# Holding a Mixed Surface: a Nanobody on a Ferredoxin Oxidoreductase Subunit

How does a binder hold a surface that is oily in one spot, polar in the next and positively charged a little further on? That is the problem here. Oily contacts want to be covered, polar groups want partners, and a charge punishes the wrong neighbor. The loops and strands also offer backbone groups, which can hydrogen-bond whatever their side chains are.

The target is the delta subunit of 2-oxoglutarate ferredoxin oxidoreductase, a small protein whose cysteines hold iron-sulfur clusters. The binder is a nanobody, a single antibody domain that usually grips with three loops, CDR1 to CDR3. Structures and outcomes alike are computed here, never measured. Whether any of these designs really binds is unknown.

Target sequence: MKKVVFDTERCKGCKLCTTVCPKGIIKIADEINSHGYKPAEVIDQDACISCGQCAQMCPDVVISLYK

Starting binder sequence: QVQLVESGGGLVQAGDSLRLSCAASGRVLSTYNMAWFRQAPGKEREFVAAIHKSGAIRYYADSVRGRFTISKDNAKNTVNLRMNSLKSEDTAIYYCAALRRLDYDWDYVEDDVAYWGQGTQVTVSS

Predicted structure:
């Protein structure tokens, strides 16, 4: 069950969320989305603590949290 | 005095969309984190979605994953819930709430609610 979901088609790959995740579980994907950007993705959903720091940093508001 | 007034409920078919609005008094949206709860007939009221007072952090219940979106409109002083792909299981009275707290170890029980709206009915028929 994903605790944090990125709207990868709206993500522009700014990397801000990768710098603030306290668990270090966000990376930039190798493949581009339909708009030509490499979006952020979560590599270990189980390690997510739903703290919302990534969402707070995201300028494009593409991140949703689930509890 | 805090007032929360929901609107936008109604009768719709499965698969339809609805948009609920919660009009808040005064500085409620800048002071409180906001949430939507719902209560189906014969069930306890359950958490649906929450938004941090900053507007950036949004939490959802698993039951509405990918279908509902919470947002704020600070100019209109409203909190909105856009509900897509509605199912009969979404039938409930929907309540706007102002929360005492919202953080990652927060338990989404009614005891964390400082103020409730009166509710708006959403009915989804098949």
């Amino acid at each position: 069950m994903k605790k944090v979901v990125f709207d990868t088609e709206r993500c522009k790959g700014c990397k801000l969320c990768t710098t603030v995740c306290p668990k270090g579980i966000i990376k930039i994907a190798d493949e581009i989305n339909s708009h030509g950007y490499k979006p952020a993705e979560v590599i270990d959903q189980d390690a997510c603590i739903s703290c919302g720091q990534c969402a707070q940093m995201c300028p494009d508001v593409v991140i949703s949290l689930y509890k | 005095q805090v007032q929360l007034v929901e609107s936008g409920g109604g009768l719709v078919q499965a698969g339809d969309s609805l948009r609920l609005s919660c009009a808040a008094s005064g500085r409620v949206l800048s002071t409180y984190n906001m949430a939507w709860f719902r209560q189906a007939p014969g069930k306890e009221r359950e958490f649906v979605a929450a938004i941090h007072k900053s507007g950036a952090i949004r939490y959802y219940a698993d039951s509405v994953r990918g279908r509902f979106t919470i947002s704020k409109d600070n100019a209109k002083n409203t909190v909105n819930l856009r509900m897509n792909s509605l199912k009969s299981e979404d039938t409930a009275i929907y309540y706007c709430a102002a929360l005492r707290r919202l953080d990652y170890d927060w338990d989404y029980v009614e005891d964390d609610v400082a103020y409730w709206g009166q509710g708006t009915q959403v009915t989804v028929s098949s």

Numbers simply count along each chain. On the target, the site includes oily V61, I63 and L65, polar S50, Q56 and S64, and positively charged K67. We change the binder only, and each round begins from the best design so far.

## Round 1: Y59T

The first mutation is Y59T, in the binder's CDR2. It is expected to hurt, so the starting design stays the best so far. Threonine keeps a hydroxyl but gives up the aromatic ring, and losing that ring may be the cost. We can't check this against contacts: the model does not place the binder reliably on the target, before or after the change.

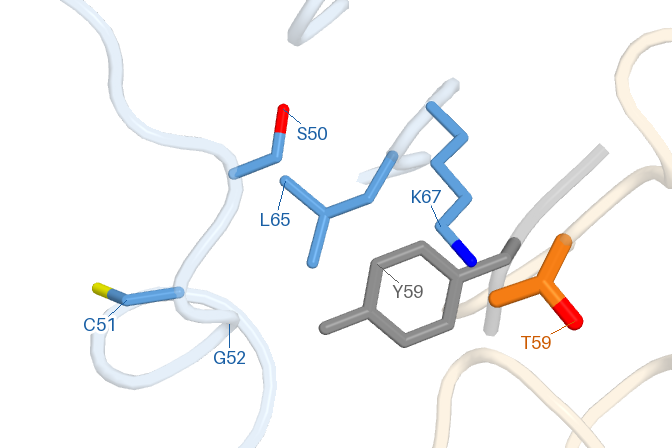
Close-up of Y59T, with the old side chain in gray, the new one in orange and target residues S50, C51, G52, L65 and K67 in blue. The close-ups each come from a single predicted structure, whose polar contacts are dashed; only those that persist from model to model count as bonds in the text.

## Round 2: Y59G

Same position, now with no side chain at all: Y59G. This too is expected to hurt, and the start is kept. Glycine removes both ring and hydroxyl and loosens the loop, so a loss is chemically reasonable. The binding position is still uncertain for both versions, so there are no dependable contacts to compare.

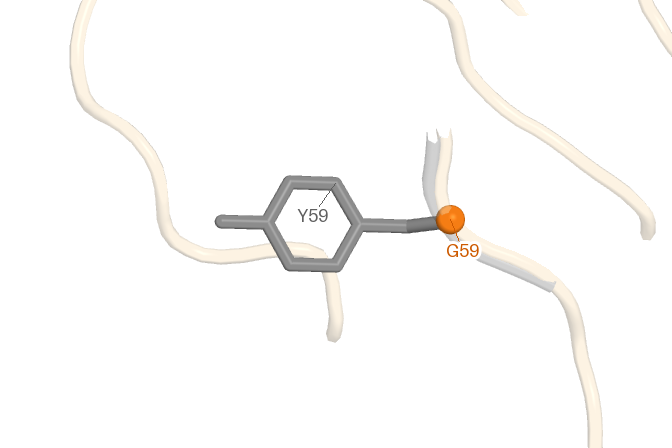
Close-up of Y59G, with the old binder laid onto the new pose; no target residue is close enough to be drawn.

## Round 3: Y59F

Y59F is the gentlest test of this tyrosine, because phenylalanine keeps the ring and drops only the hydroxyl. The prediction again goes against it: the mutation is expected to hurt, and the start remains the best design so far. This suggests that the ring alone is not enough and that the hydroxyl matters too. With neither version confidently placed, its partner on the target can't be named yet.

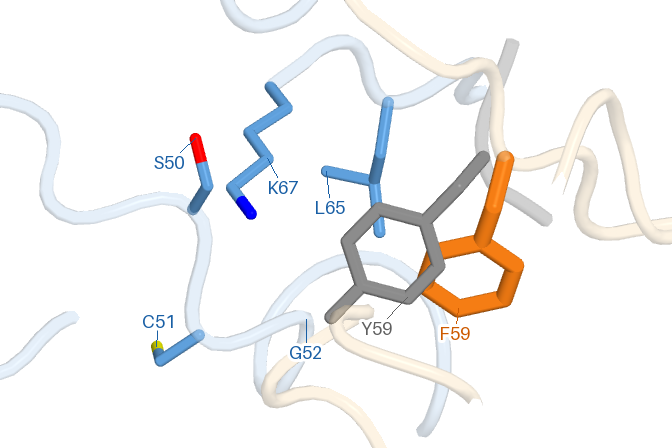
Close-up of Y59F, with target residues S50, C51, G52, L65 and K67 drawn.

## Round 4: I57M + R58K + Y104N

Three mutations arrive together: I57M and R58K in CDR2, and Y104N in CDR3. As a set they are expected to hurt, and none is carried forward. R58K keeps the positive charge, while Y104N swaps an aromatic ring for a small polar group. Any of the three could be responsible, and without a trustworthy binding pose the contacts can't settle it.

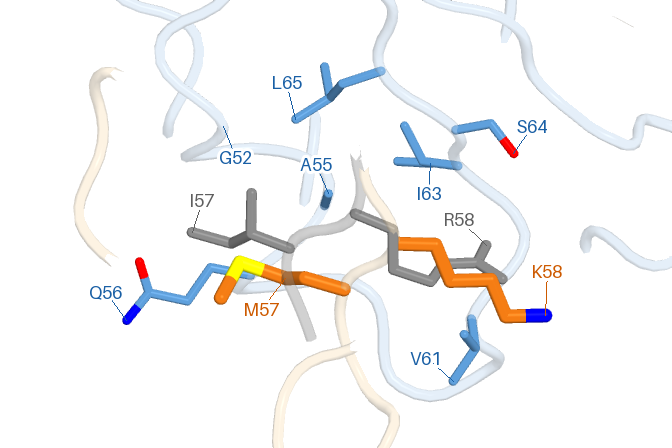
Close-up of I57M and R58K, with target residues G52, A55, Q56, V61, I63, S64 and L65 drawn.

## Round 5: I57M + R58A + Y59S

This round stays within CDR2, with I57M, R58A and Y59S side by side. The trio is expected to hurt compared with the start, which is kept. R58A removes a long, charged side chain and Y59S removes a ring, so the loop may simply have less to grip with. How the loss divides among the three is unknown, and the modelled placement is too unsure to help.

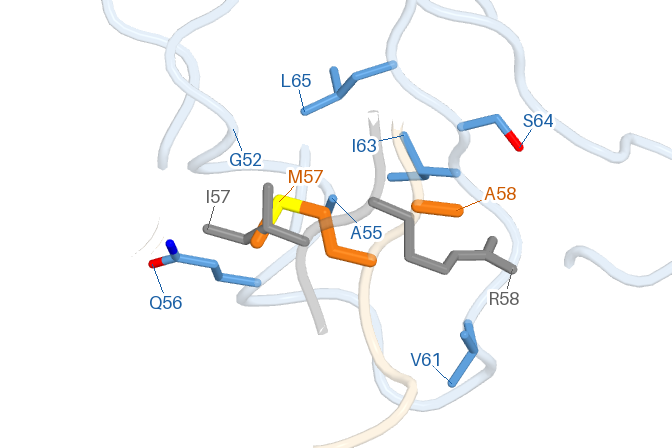
Close-up of I57M and R58A, with target residues G52, A55, Q56, V61, I63, S64 and L65 drawn.

## Round 6: Y59H

Back to a single mutation, Y59H. Histidine is also aromatic and polar, but its ring is smaller and has no hydroxyl. It is expected to hurt, and the starting design holds its place. The likely lesson is that a roughly similar ring does not replace tyrosine. That rests on side-chain chemistry alone, since neither version has a reliable set of contacts.

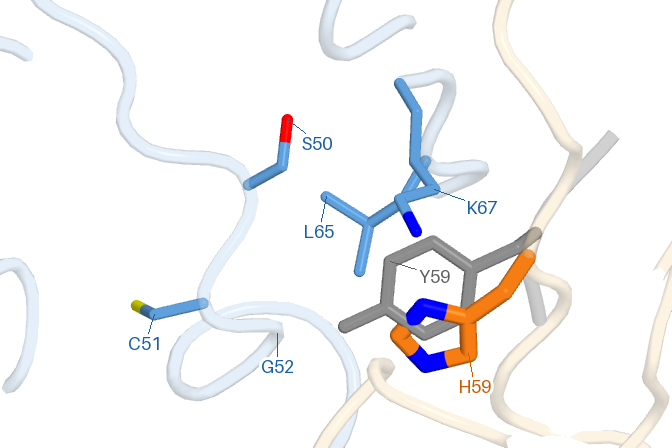
Close-up of Y59H, with target residues S50, C51, G52, L65 and K67 drawn.

## Round 7: D103S + Y104F + D105V

Now to CDR3, where D103S, Y104F and D105V change three neighbors at once. Together they are expected to hurt, so all three are dropped. Two negative charges and one hydroxyl disappear, which makes the loop less polar. Whether that causes the loss is open: the mutations were not separated, and the binder's position on the target is not settled in either model.

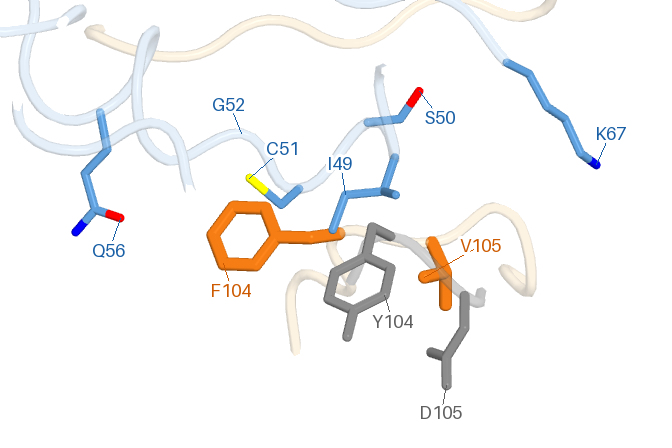
Close-up of Y104F and D105V, with target residues I49, S50, C51, G52, Q56 and K67 drawn.

## Round 8: Y104F + D105G + Y108N

CDR3 again, with Y104F, D105G and Y108N. The combination is expected to hurt, and the best design so far is still the start. Glycine at 105 may make the loop floppier, though the two lost tyrosines are equally good suspects. No contact can be trusted on either side of the change, so the cause stays unresolved.

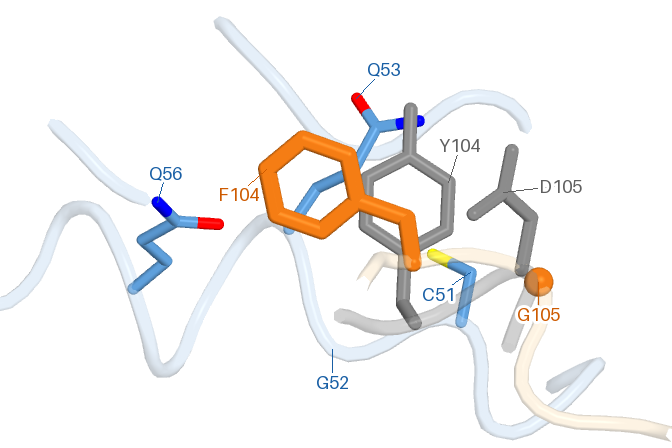
Close-up of Y104F and D105G, with the old binder laid onto the new pose and target residues C51, G52, Q53 and Q56 drawn.

## Round 9: Y59M

Y59M puts a long, flexible, oily side chain where the tyrosine was. It is expected to hurt, and the start is retained. Methionine has bulk but neither ring nor hydroxyl, so bulk alone is probably not what this position needs. As before, the model gives no firm contacts from which to confirm that.

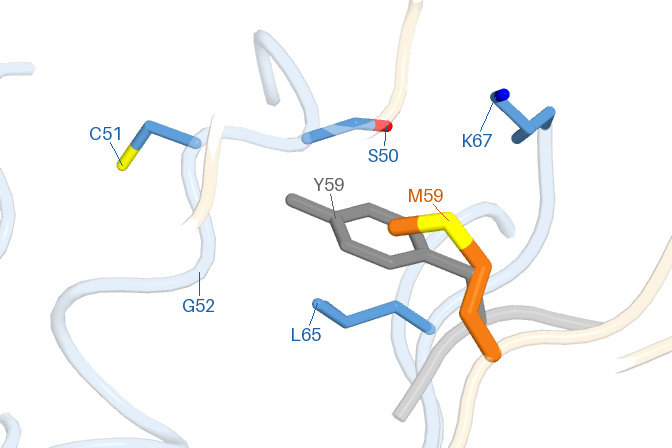
Close-up of Y59M, with target residues S50, C51, G52, L65 and K67 drawn.

## Round 10: A56K

The next mutation, A56K, is also in CDR2. It is expected to help, and by a large margin, so K56 is carried forward. The model now also places the binder on the target with confidence. The binder's K56 lies against the target's Q56, where the old alanine had no dependable contact. Lysine's long chain probably reaches what alanine's single methyl group can't.

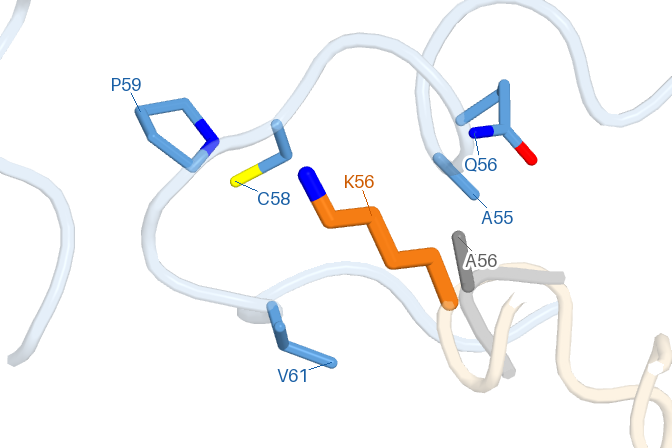
Close-up of A56K, with target residues A55, Q56, C58, P59 and V61 drawn.

## Round 11: Y59D + Y104F + W106E

With K56 in place, three mutations follow: Y59D in CDR2, and Y104F and W106E in CDR3. They are expected to hurt badly, and the K56 design is kept.

At last we can see what was at stake. The side chain of Y59 hydrogen-bonds to the backbone of the target's S50 and rests against S50, L65 and K67. Y104 covers I49, S50 and C51, and the backbones of Y104 and W106 both hydrogen-bond to K67. After the change, no confident placement remains. Aspartate can't supply the tyrosine's ring, which may be part of the loss, but the three are not separated.

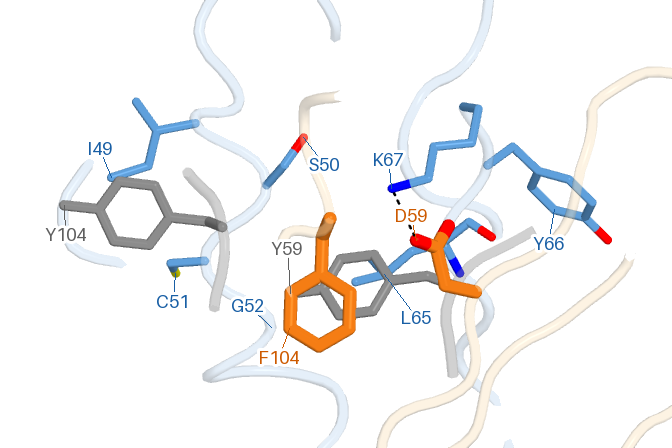
Close-up of Y59D and Y104F, with target residues I49, S50, C51, G52, L65, Y66 and K67 drawn.

## Round 12: K56I

K56I tests the new lysine by itself. It is expected to hurt badly, so K56 stays. Its contact with the target's Q56 is no longer reliably modelled, and neither is the rest of the interface. Isoleucine is bulkier than alanine but shorter than lysine and uncharged, so added oiliness does not seem to be what made lysine useful.

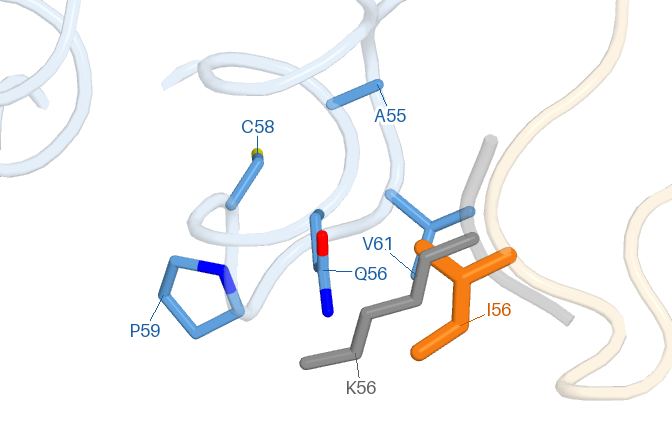
Close-up of K56I, with target residues A55, Q56, C58, P59 and V61 drawn.

## Round 13: H52N

H52N sits in CDR2, also near the target's Q56. It is expected to help, and N52 joins K56 in the best design so far. The old histidine made only marginal contact with Q56; the new asparagine forms a hydrogen bond with it. Both side chains end in an amide, and amides pair well, which is a likely reason for the gain.

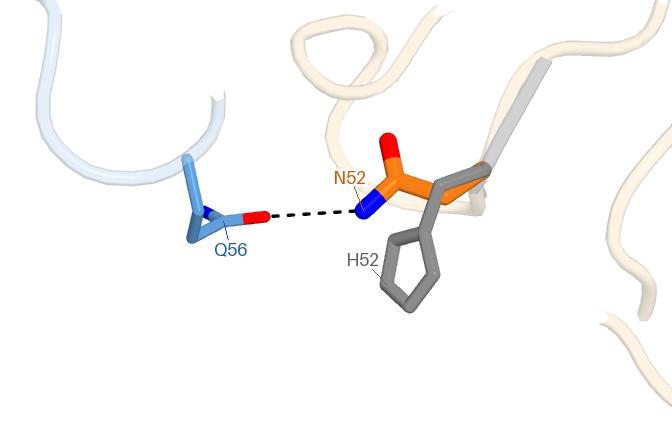
Close-up of H52N, with target residue Q56 drawn.

## Round 14: N33D + I57V + Y108D

Three mutations in three loops: N33D in CDR1, I57V in CDR2 and Y108D in CDR3. Together they are expected to help, and all three are carried forward.

Position 57 already touched the target's G52 and Q56, and as valine it also touches A55. Elsewhere, K56 gains V61 and Y104 gains I49, while R58 loses its packing against V61. Positions 33 and 108 have no steady target contact before or after. The slimmer valine may let the loop settle better, but the credit belongs to the set.

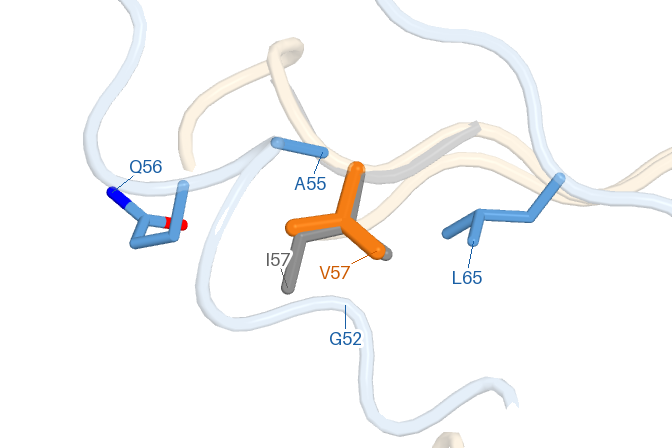
Close-up of I57V, with target residues G52, A55, Q56 and L65 drawn.

## Round 15: Y104R

Y104R, alone in CDR3, trades a ring for a long, charged chain. It is expected to hurt, so Y104 stays. The arginine still touches the target's S50 and C51, but contact with I49 is gone, and so is the backbone hydrogen bond to K67. Y59 also loses its packing against K67. A charged chain is probably a poor cover for oily I49.

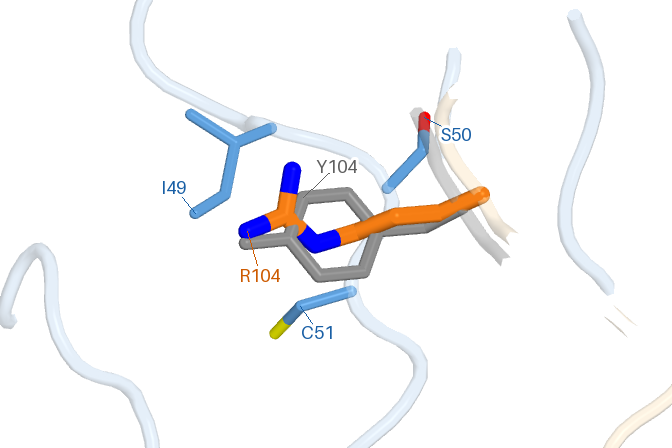
Close-up of Y104R, with target residues I49, S50 and C51 drawn.

## Round 16: N52S + K56W + Y59G

Three CDR2 positions change at once: N52S, K56W and Y59G. The set is expected to hurt badly, and the best design so far is unchanged. At stake are N52's hydrogen bond to the target's Q56, K56's packing on Q56 and V61, and Y59's contacts with S50, L65 and K67. None is confidently modelled afterwards. Glycine has no side chain to replace the tyrosine's, a plausible contributor, but the blame can't be divided.

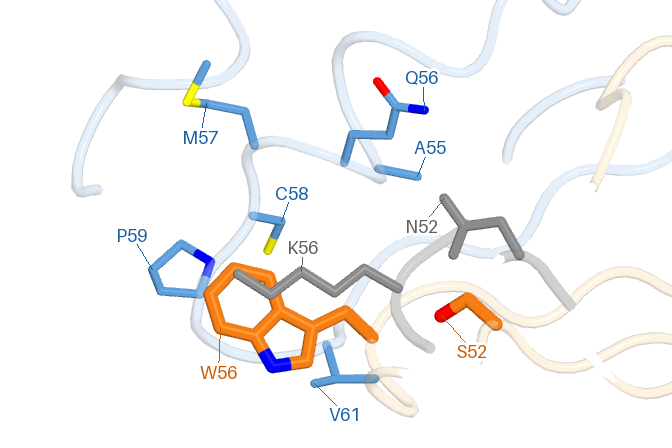
Close-up of K56W and N52S, with target residues A55, Q56, M57, C58, P59 and V61 drawn.

## Round 17: K56A + V57I + Y104A

This round combines K56A and V57I in CDR2 with Y104A in CDR3. It is expected to hurt badly, and none of it is kept. A56 still touches the target's Q56 but loses V61. I57 keeps the same partners as V57. A104 holds on to C51 only, losing I49, S50 and the backbone hydrogen bond to K67. Two small alanines probably cover too little surface, though their shares can't be told apart.

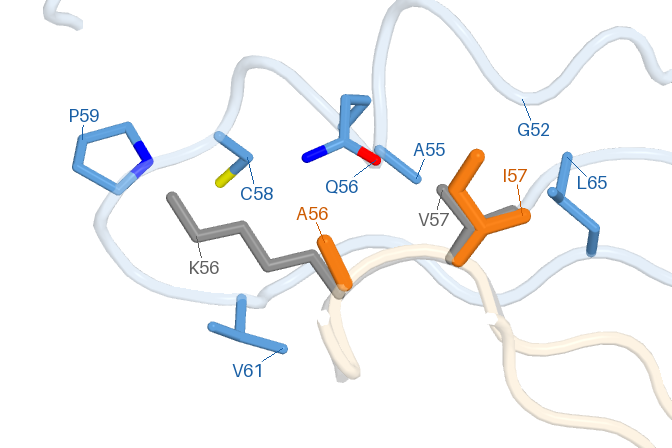
Close-up of K56A and V57I, with target residues G52, A55, Q56, C58, P59, V61 and L65 drawn.

## The best design, and what this target wants

The overall best is the design from round 14. It carries N33D, H52N, A56K, I57V and Y108D, and its binding is predicted to be far better than the start's.

Final binder sequence: QVQLVESGGGLVQAGDSLRLSCAASGRVLSTYDMAWFRQAPGKEREFVAAINKSGKVRYYADSVRGRFTISKDNAKNTVNLRMNSLKSEDTAIYYCAALRRLDYDWDDVEDDVAYWGQGTQVTVSS

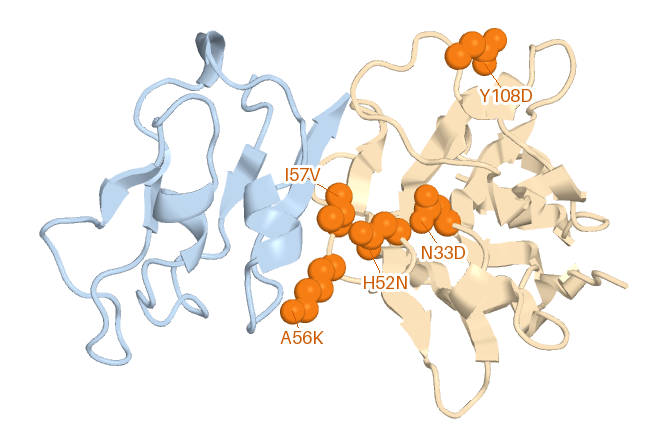
The whole final complex, with the target in pale blue, the binder in pale orange and the side chains that differ from the start as orange spheres.

The predictions favor a CDR2 that does most of the gripping. At 59 they want tyrosine: threonine, glycine, phenylalanine, histidine and methionine each fall short alone. Its ring packs while its hydroxyl reaches the backbone of the target's S50, and no substitute offers both. Those single tests came before the pose was confident, so the explanation is an inference.

At 56, favor lysine, long enough to lie along the target's Q56 and V61. Isoleucine loses badly by itself; alanine is far worse in the start and loses again within a set. Tryptophan failed only in company. At 52, asparagine suits Q56 better than histidine does; serine was never tested alone. Valine at 57 arrived in a helpful set, so its own value is unproven.

Keep arginine at 58. Its side chain hydrogen-bonds to S64 and to the backbone of V61 and I63, and its backbone pairs with L65. Lysine and alanine there appeared only in losing sets, so this advice rests mostly on the contacts.

In CDR3, keep an aromatic ring at 104, with tyrosine the safest choice, to cover I49, S50 and C51. Arginine hurts alone; phenylalanine, asparagine and alanine were tried only in losing groups. W106 packs on K67, and glutamate there was never isolated.

Some useful contacts were never tested: S54 with Q56, Y60 along the strand from S64 to K67, and R65 near M1, K2 and Y66. Leaving them alone is the cautious choice.

Above all, avoid trimming the side chains at 56, 59 and 104, and avoid assuming that any oily or charged group will do in their place.